Engineer: A lone tryptophan sits in a loop at the binding site of this target, a thioredoxin family protein from a Bacteroidales bacterium, near helices rich in tyrosines and acidic residues.

The target is: MRKIFLLCMFFCPLQLLNSQNTYIVTYDTILKQEILIGRLNKNDLMNSDFAEYFYLYHEAYKPEVGIINKLKHLINDVNITIVMGTWCSDSQEQIPKFYKIINLLEYDENKILLIGVDKKKQAREYESLVQSLNIEKIPTFIFYKDEKEISRIIESPETTLEMDMLKILNK

The starting binder, a 63-residue minibinder, is: DLMEIARRAAARLLALMRERRRRRRGRRGRHRRRREREEERLAVRIFVRLLRAMRREQRRQQQ

Structure prediction before any mutation:
């Protein structure tokens, strides 16, 4: 009885700490707009000025059904890291399309590490990781199996996003 | 909600534009795909400006 009560008291402070944002909204004086920097999820994008780009591209995009069906068998053991900029037109186009694809795949979004950067690729506590990834252009989608990078899509796909993903994962 | 209806309408118009470009198949080159992407981005910028203006008006009416 008393030990259980003490555990509940200790967990409450930890839950408050875990509710802090993993990203910031900052004003970029060169871009003259607010941008999101740090670890993001889909809801963070939807609660920002990025939301309008997300709605438009996500709803309008129709991935090829045959490719989606093939990807369903290949995606389950894959982790994905994404480096993007909410200010970047390529990110504004490709990120919503990517989320349309993974929604159709019923992919676990918790297996996505989504990182927002500024023009200097600053990323708060994820800056060392971003530097180690050798990001040249954004967005960059990095695909992993067993913690090993198997390939990446840089800036925009060569064909369609889902076809490029199939080529990567069908190896 | 009026904003949700407007978002869906804009997305339908964008989707129709994409379908019309696909049906006009001809040369499959990097220049054609790049031109089509640039046209799509222009349309998206217009729709975003309209949707943001509607959102600002909606917030003003709720004050």
């Amino acid at each position: 009885m008393r030990k259980i009560f003490l555990l509940c008291m200790f967990f409450c402070p930890l839950q408050l700490l875990n509710s802090q944002n993993t990203y910031i909204v900052t004003y970029d004086t060169i871009l003259k707009q607010e941008i999101l920097i740090g670890r993001l999820n889909k809801n963070d994008l939807m609660n920002s000025d990025f939301a309008e780009y997300f709605y438009l591209y996500h709803e309008a995009y129709k991935p090829e059904v045959g490719i989606i069906n093939k990807l369903k068998h290949l995606i389950n053991d894959v982790n994905i890291t994404i480096v993007m900029g909410t200010w970047c037109s390529d990110s504004q186009e490709q990120i919503p399309k990517f989320y349309k694809i993974i929604n159709l795949l019923e992919y676990d979004e918790n297996k996505i590490l989504l990182i927002g950067v500024d023009k200097k690729k600053q990323a708060r506590e994820y800056e060392s990781l971003v530097q180690s990834l050798n990001i040249e252009k954004i967005p960059t989608f990095i695909f992993y199996k067993d913690e090993k990078e198997i390939s990446r899509i840089i800036e925009s796909p060569e064909t369609t996003l889902e076809m490029d993903m199939l080529k990567i994962l069908n190896k | 909600d009026l904003m949700e209806i407007a978002r869906r309408a804009a997305a339908r118009l964008l989707a129709l534009m994409r379908e019309r470009r696909r049906r006009r198949r001809g040369r499959r080159g990097r220049h054609r795909r790049r031109r089509e992407r640039e046209e799509e981005r222009l349309a998206v910028r217009i729709f975003v400006r309209l949707l943001r203006a509607m959102r600002r008006e909606q917030r003003r009416q709720q004050q």

Analyst: All the structures here, and every verdict on whether a change helps binding, are computed rather than measured.

Engineer: The first candidate changes binder arginine 7 to glutamine and arginine 41 to tryptophan. Arg7, on the first helix, rests on target Tyr55. Arg41, on the second, hydrogen-bonds to target Ser89 and forms salt bridges with Asp90 and Glu93. Would it bind better or worse?

Analyst: Far worse, by prediction, with no reliable placement on the target. A bulky ring may suit that acidic patch poorly, though either change could be responsible.

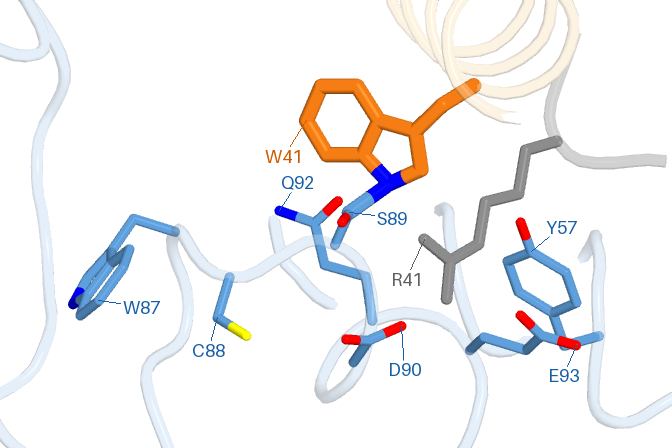
Arginine 41 to tryptophan near target Ser89, Asp90 and Glu93, with the old side chain gray, the new one orange and target residues blue. In every panel, a dashed line is a polar contact in that particular model; only those that persist from model to model count as bonds in the text.

Engineer: Next come binder leucine 14 to isoleucine and leucine 51 to arginine. Leu14 lies against target Leu56 and Ala60, Leu51 against Glu52 and Leu56. Will the binder engage more strongly?

Analyst: No, less strongly in the model. Arg51 pairs with target Glu52 but leaves Leu56, and Ile14 adds Glu59. The binder shifts, losing first-helix contacts at positions 7, 11 and 15, which the new contacts apparently fail to offset.

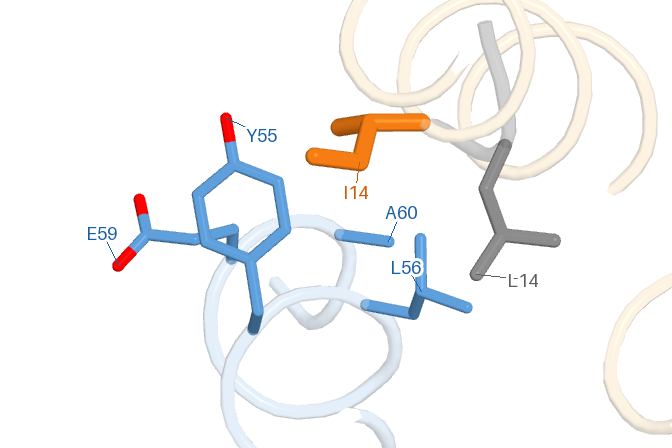
Leucine 14 to isoleucine, with target Leu56, Glu59 and Ala60.

Engineer: Take binder arginine 41 to glutamine, valine 44 to serine and valine 48 to glutamate. Arg41 holds the acidic patch; Val44 touches target Tyr53 and Tyr57, Val48 Glu52 and Tyr53. Is affinity gained or lost?

Analyst: Predicted affinity falls sharply, and the binder finds no dependable position. Polar groups probably cover the tyrosines badly, and Glu48 could repel target Glu52, but the effects cannot be separated.

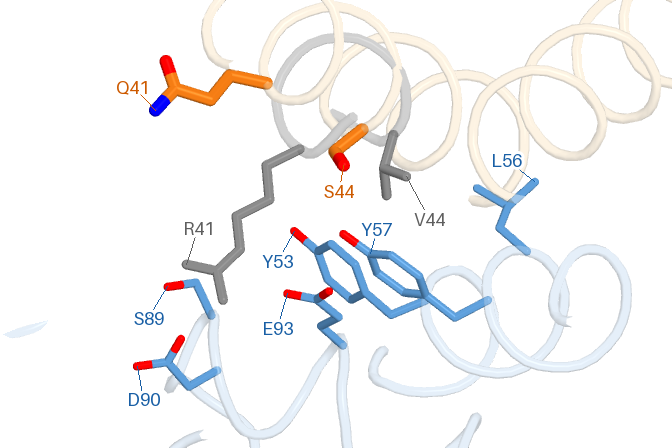
Arginine 41 to glutamine and valine 44 to serine, overlaid on the earlier pose beside target Tyr53, Tyr57 and Asp90.

Engineer: Is binder valine 48 to histidine, alone, worth pursuing? That valine nestles against target Glu52 and Tyr53.

Analyst: No, it is expected to bind far worse, with no trustworthy docking. The spot seems to need a compact hydrophobic side chain, and histidine is larger and more polar.

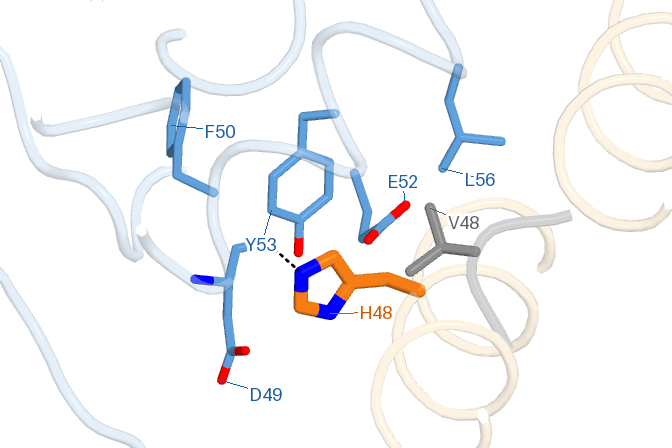
Valine 48 to histidine, with target Glu52, Tyr53 and Leu56.

Engineer: How about just binder arginine 41 to leucine, where arginine bonds to target Ser89, Asp90 and Glu93? Better or worse than the best design so far, still the starting one?

Analyst: Far worse in the prediction, and its placement is uncertain. Leucine offers neither charge nor hydrogen bonds, so it likely leaves those polar groups without a partner.

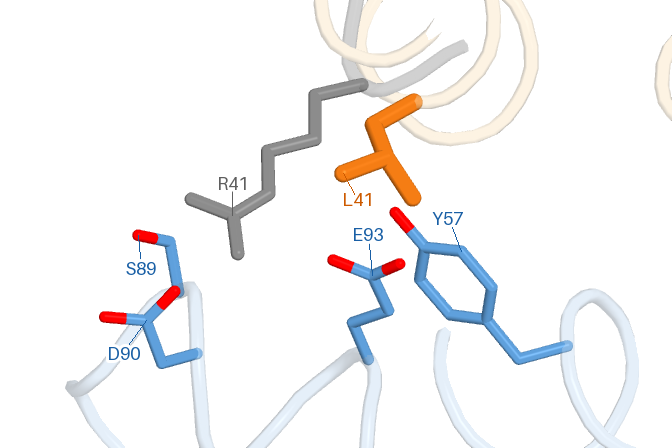
Arginine 41 to leucine, overlaid on the earlier pose near target Ser89, Asp90 and Glu93.

Engineer: Now binder glutamate 19 to asparagine and phenylalanine 47 to tyrosine. Glu19 grazes target Lys62, and Phe47 grazes Leu56. Will engagement be stronger?

Analyst: No, it is computed to be weaker. Tyr47 settles onto target Leu56 and binder Leu14 reaches Tyr57, while Asn19 has no lasting contact. These contacts don't readily explain the drop.

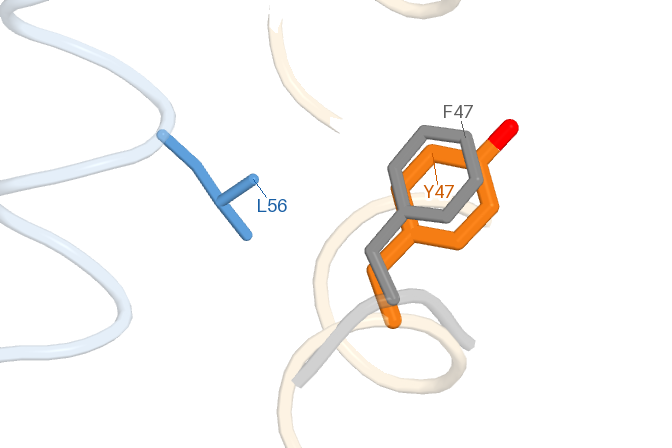
Phenylalanine 47 to tyrosine beside target Leu56.

Engineer: Consider binder glutamate 40 to tyrosine, phenylalanine 47 to leucine and arginine 52 to glutamate. Glu40 lies on target Tyr57 near Glu93, Phe47 skims Leu56, and Arg52 hydrogen-bonds to the Asp49 backbone. Does affinity rise or fall?

Analyst: Modelled affinity falls steeply, leaving no convincing arrangement. One suspect among the three is the new acid at binder position 52, facing target Asp49 and Glu52.

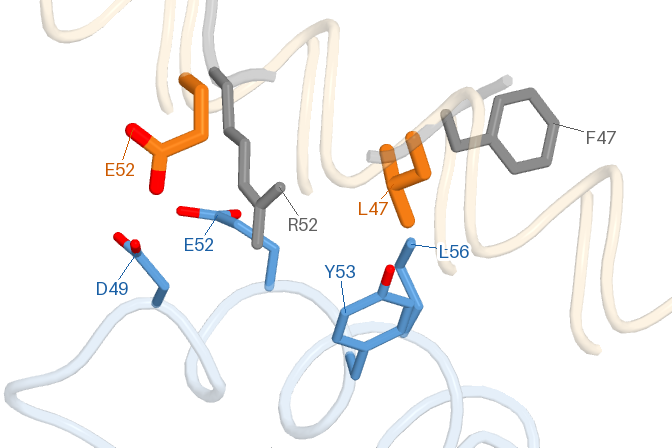
Arginine 52 to glutamate and phenylalanine 47 to leucine, overlaid on the earlier pose by target Asp49, Glu52 and Leu56.

Engineer: Binder Arg18, on the first helix, leans on target Tyr61, close to Lys97. Is arginine 18 to glutamine worth pursuing?

Analyst: Yes, it is predicted to bind far better and becomes the best design so far. Gln18 only brushes target Tyr57, Ala60, Tyr61 and Lys97, while binder Leu14 gains Tyr57. The likely benefit is removing a positive charge beside the lysine, even on a largely acidic site.

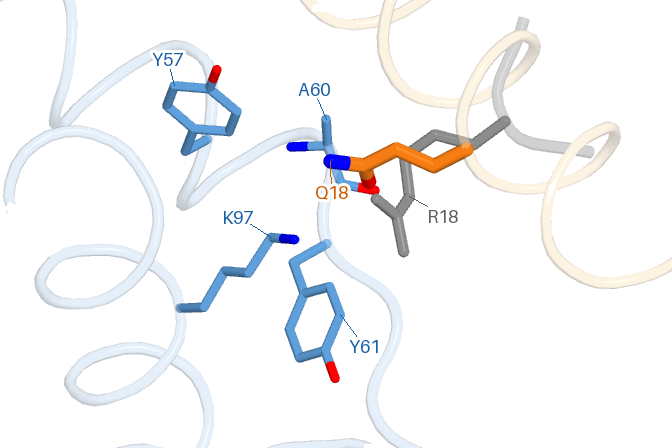
Arginine 18 to glutamine, with target Tyr57, Tyr61 and Lys97.

Engineer: Keeping Gln18, would binder leucine 51 to alanine bind better or worse? The leucine covers target Glu52 and Leu56.

Analyst: Worse, the model suggests. Ala51 hardly reaches target Glu52 and loses Leu56. Binder Arg55 moves against Glu52, but that presumably cannot replace the hydrophobic cover.

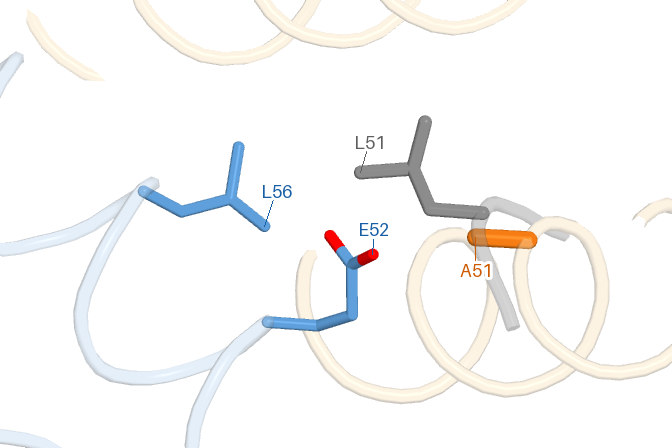
Leucine 51 to alanine near target Glu52 and Leu56.

Engineer: Then binder alanine 11 to phenylalanine, arginine 22 to glutamate and arginine 52 to methionine. Ala11 lightly touches target Tyr55, Leu56, Glu59 and Ala60; Arg22 grazes Lys62; Arg52 bonds to the Asp49 backbone. Will it engage more strongly?

Analyst: No, far less strongly by prediction. Phe11 meets target Glu59 and Ala60, but binder Ala15 and Leu51 lose Ala60 and Leu56 respectively. Met52 lacks the hydrogen bond, and Glu22 has no stable partner. The ring may wedge the helices apart, though the lost bond could also matter.

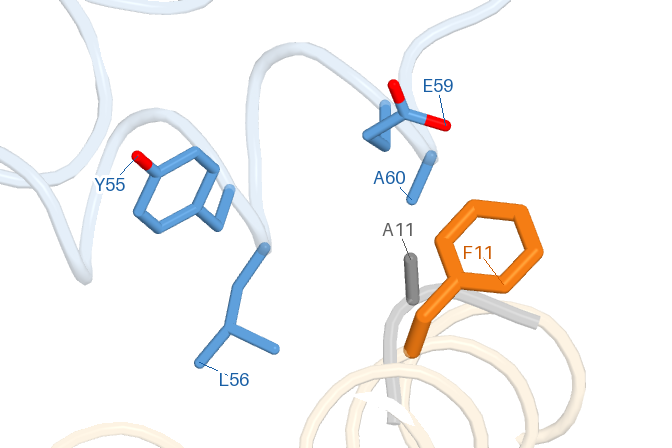
Alanine 11 to phenylalanine, with target Tyr55, Leu56, Glu59 and Ala60.

Engineer: Another candidate combines binder alanine 11 to phenylalanine with arginine 22 to aspartate and arginine 25 to methionine. Ala11 and Arg22 have those same light contacts, and Arg25 has nothing steady. Is affinity gained or lost?

Analyst: Much of the predicted affinity is lost, with no credible docking. Phe11 is common to both candidates, which suggests crowding without proving it.

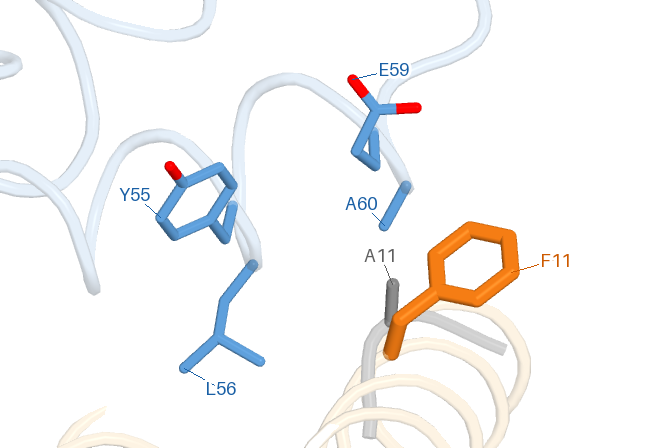
Alanine 11 to phenylalanine beside target Leu56, Glu59 and Ala60.

Engineer: What of binder leucine 14 to methionine, leucine 51 to valine and arginine 55 to lysine? Leu14 contacts target Leu56, Tyr57 and Ala60, Leu51 covers Glu52 and Leu56, and Arg55 pairs with Glu52. Worth pursuing?

Analyst: No, computed binding is far worse. Met14 and Lys55 keep their partners, but Val51 misses target Leu56. That echoes alanine there, though it may not explain so large a drop.

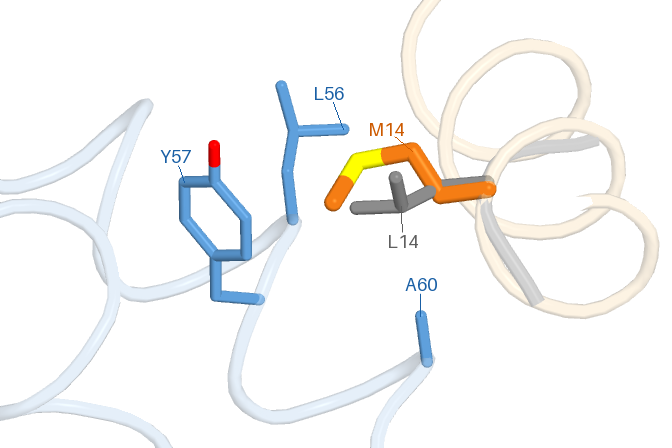
Leucine 14 to methionine, with target Leu56, Tyr57 and Ala60.

Engineer: Suppose binder valine 44 to phenylalanine and leucine 51 to lysine. Val44 sits against target Tyr53 and Tyr57, Leu51 against Glu52 and Leu56. Better or worse?

Analyst: Far worse, as modelled, with no settled position. Phenylalanine may overfill the space by the tyrosines, and lysine is probably poor cover for target Leu56.

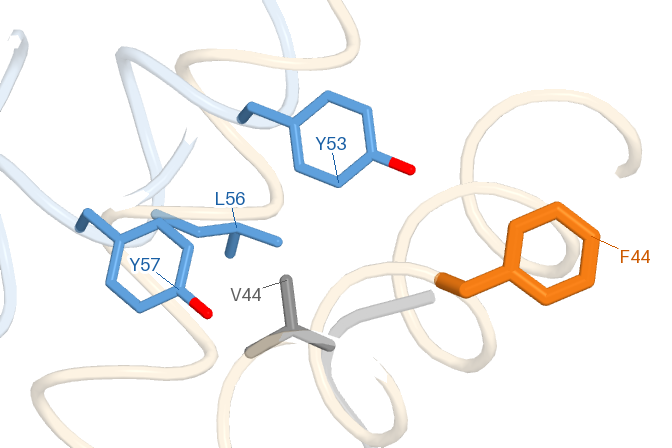
Valine 44 to phenylalanine, overlaid on the earlier pose by target Tyr53, Leu56 and Tyr57.

Engineer: Next are binder arginine 7 to glutamine, alanine 15 to arginine and arginine 41 to methionine. Arg7 touches target Tyr55 and now pairs with Glu52, Ala15 touches Ala60, and Arg41 bonds to Ser89, Asp90 and Glu93. Will it hold more strongly?

Analyst: No, the predicted hold weakens. Gln7 keeps target Tyr55 without the salt bridge, Arg15 brings positive charge near Lys62, and Met41 merely skims Ser89. Both repulsion and lost polar bonds plausibly contribute.

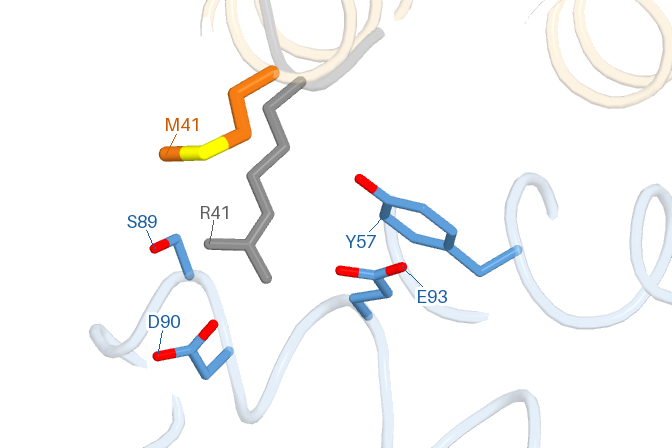
Arginine 41 to methionine near target Ser89, Asp90 and Glu93.

Engineer: Take binder arginine 22 to glutamate and arginine 41 to histidine. Arg22 grazes target Lys62, and Arg41 has its bonds to the acidic patch. Does it gain or lose affinity?

Analyst: It gains predicted affinity, becoming the best design so far. His41 hydrogen-bonds to target Ser89 and Glu93 and lies against Asp90, while Glu22 brushes Thr160. Binder Arg21 now pairs with Glu93, though near Lys97, and binder Arg25 reaches Thr159. Hydrogen bonding at position 41 may thus suffice without a salt bridge, but neither change earns sole credit.

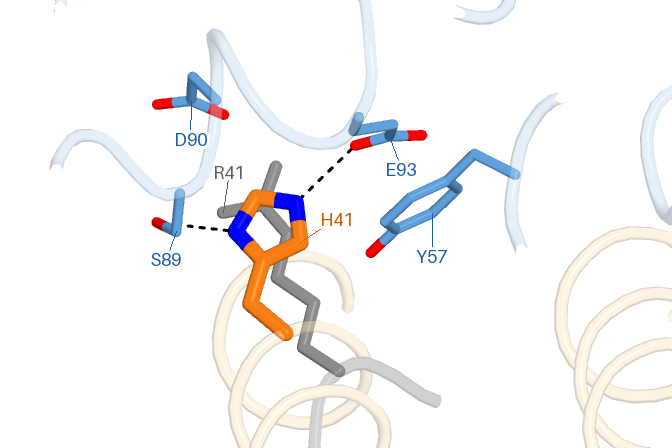
Arginine 41 to histidine, with target Ser89, Asp90 and Glu93.

Engineer: With those retained, are binder arginine 37 to tyrosine and arginine 55 to phenylalanine worth pursuing? Arg37 pairs with target Asp90 and Glu155 and hydrogen-bonds to Ser156; Arg55 pairs with Glu52.

Analyst: No, binding is expected to be far worse. Tyr37 just rests on target Ser156, and Phe55 has no persistent contact. Losing salt bridges at both ends of the second helix's contact surface likely outweighs new hydrogen bonds from binder Gln18 and Arg25.

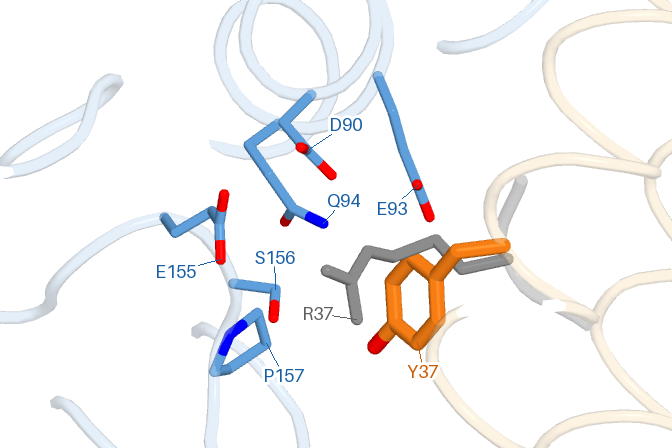
Arginine 37 to tyrosine near target Asp90, Glu155 and Ser156.

Engineer: Now binder arginine 7 to glutamate, alanine 10 to glycine and alanine 11 to valine. Arg7 contacts target Glu52 and Tyr55, Ala10 grazes Leu56, and Ala11 touches Glu59. Better or worse?

Analyst: Better, by prediction, so it becomes the best design so far. Val11 fits against target Tyr55, Leu56, Glu59 and Ala60. Glu7 keeps Tyr55 but loses the salt bridge, and Gly10 still grazes Leu56. Binder Gln18 and Glu40 gain hydrogen bonds to target Glu93 and Tyr57 respectively. Valine may fill space that phenylalanine crowds, though it isn't tested alone.

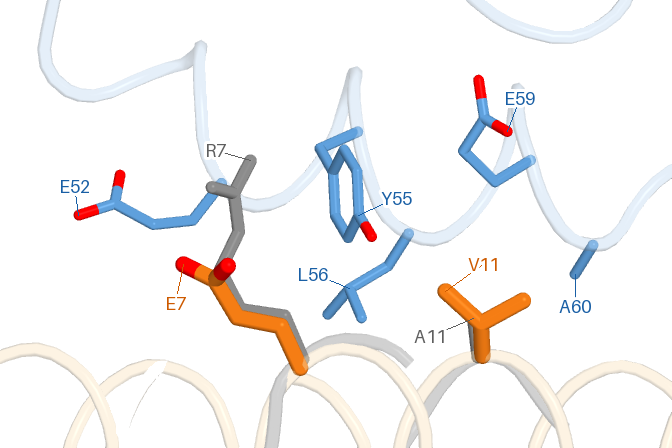
Alanine 11 to valine and arginine 7 to glutamate, with target Glu52, Tyr55, Leu56, Glu59 and Ala60.

Engineer: Binder Ala53, on the second helix, has no regular contact with the target. Will alanine 53 to arginine strengthen engagement?

Analyst: No, predicted binding is about the same, and the change is not kept. Arg53 finds no partner either, so its charge presumably sits too far away to matter.

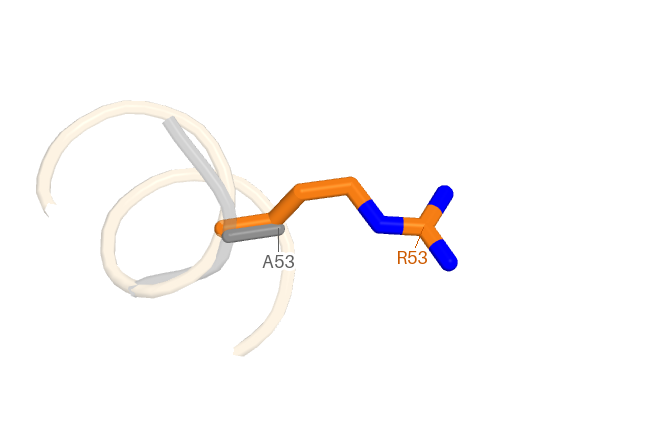
Alanine 53 to arginine, with no target residue close enough to draw.

Engineer: Which design comes out best overall?

Analyst: The one carrying Glu7, Gly10, Val11, Gln18, Glu22 and His41. It is predicted to bind far better than the start, with a confidently modelled interface.

Its sequence is: DLMEIAERAGVRLLALMQERRERRRGRRGRHRRRREREEEHLAVRIFVRLLRAMRREQRRQQQ

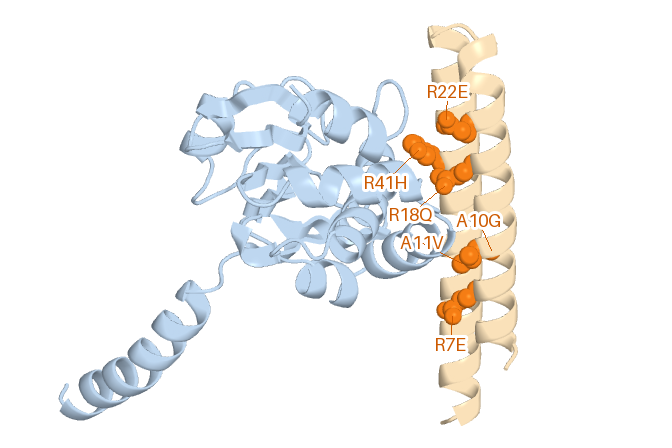
The final complex, with the target pale blue, the binder pale orange and side chains that differ from the start as orange spheres.

Engineer: So what does this target want from a binder?

Analyst: The predictions favor modestly sized hydrophobic side chains over target Tyr53, Tyr55, Leu56, Tyr57 and Ala60: valines at binder positions 11, 44 and 48, leucines at 14 and 51, and alanine at 15. Around them, they favor arginines at binder positions 37, 52 and 55, facing target Asp90, Asp49 and Glu52. Binder position 41 does best with histidine or arginine bonding to target Ser89 and Glu93, and position 18 with neutral glutamine near Lys97.

They disfavor histidine at binder position 48, leucine at 41, arginine at 18 and alanine at 51. Less certainly, since these changes come in combinations, they argue against large rings at 11 or 44, polar replacements for the valines at 44 and 48, and removing the arginines that face the target's acids from 37, 52 and 55.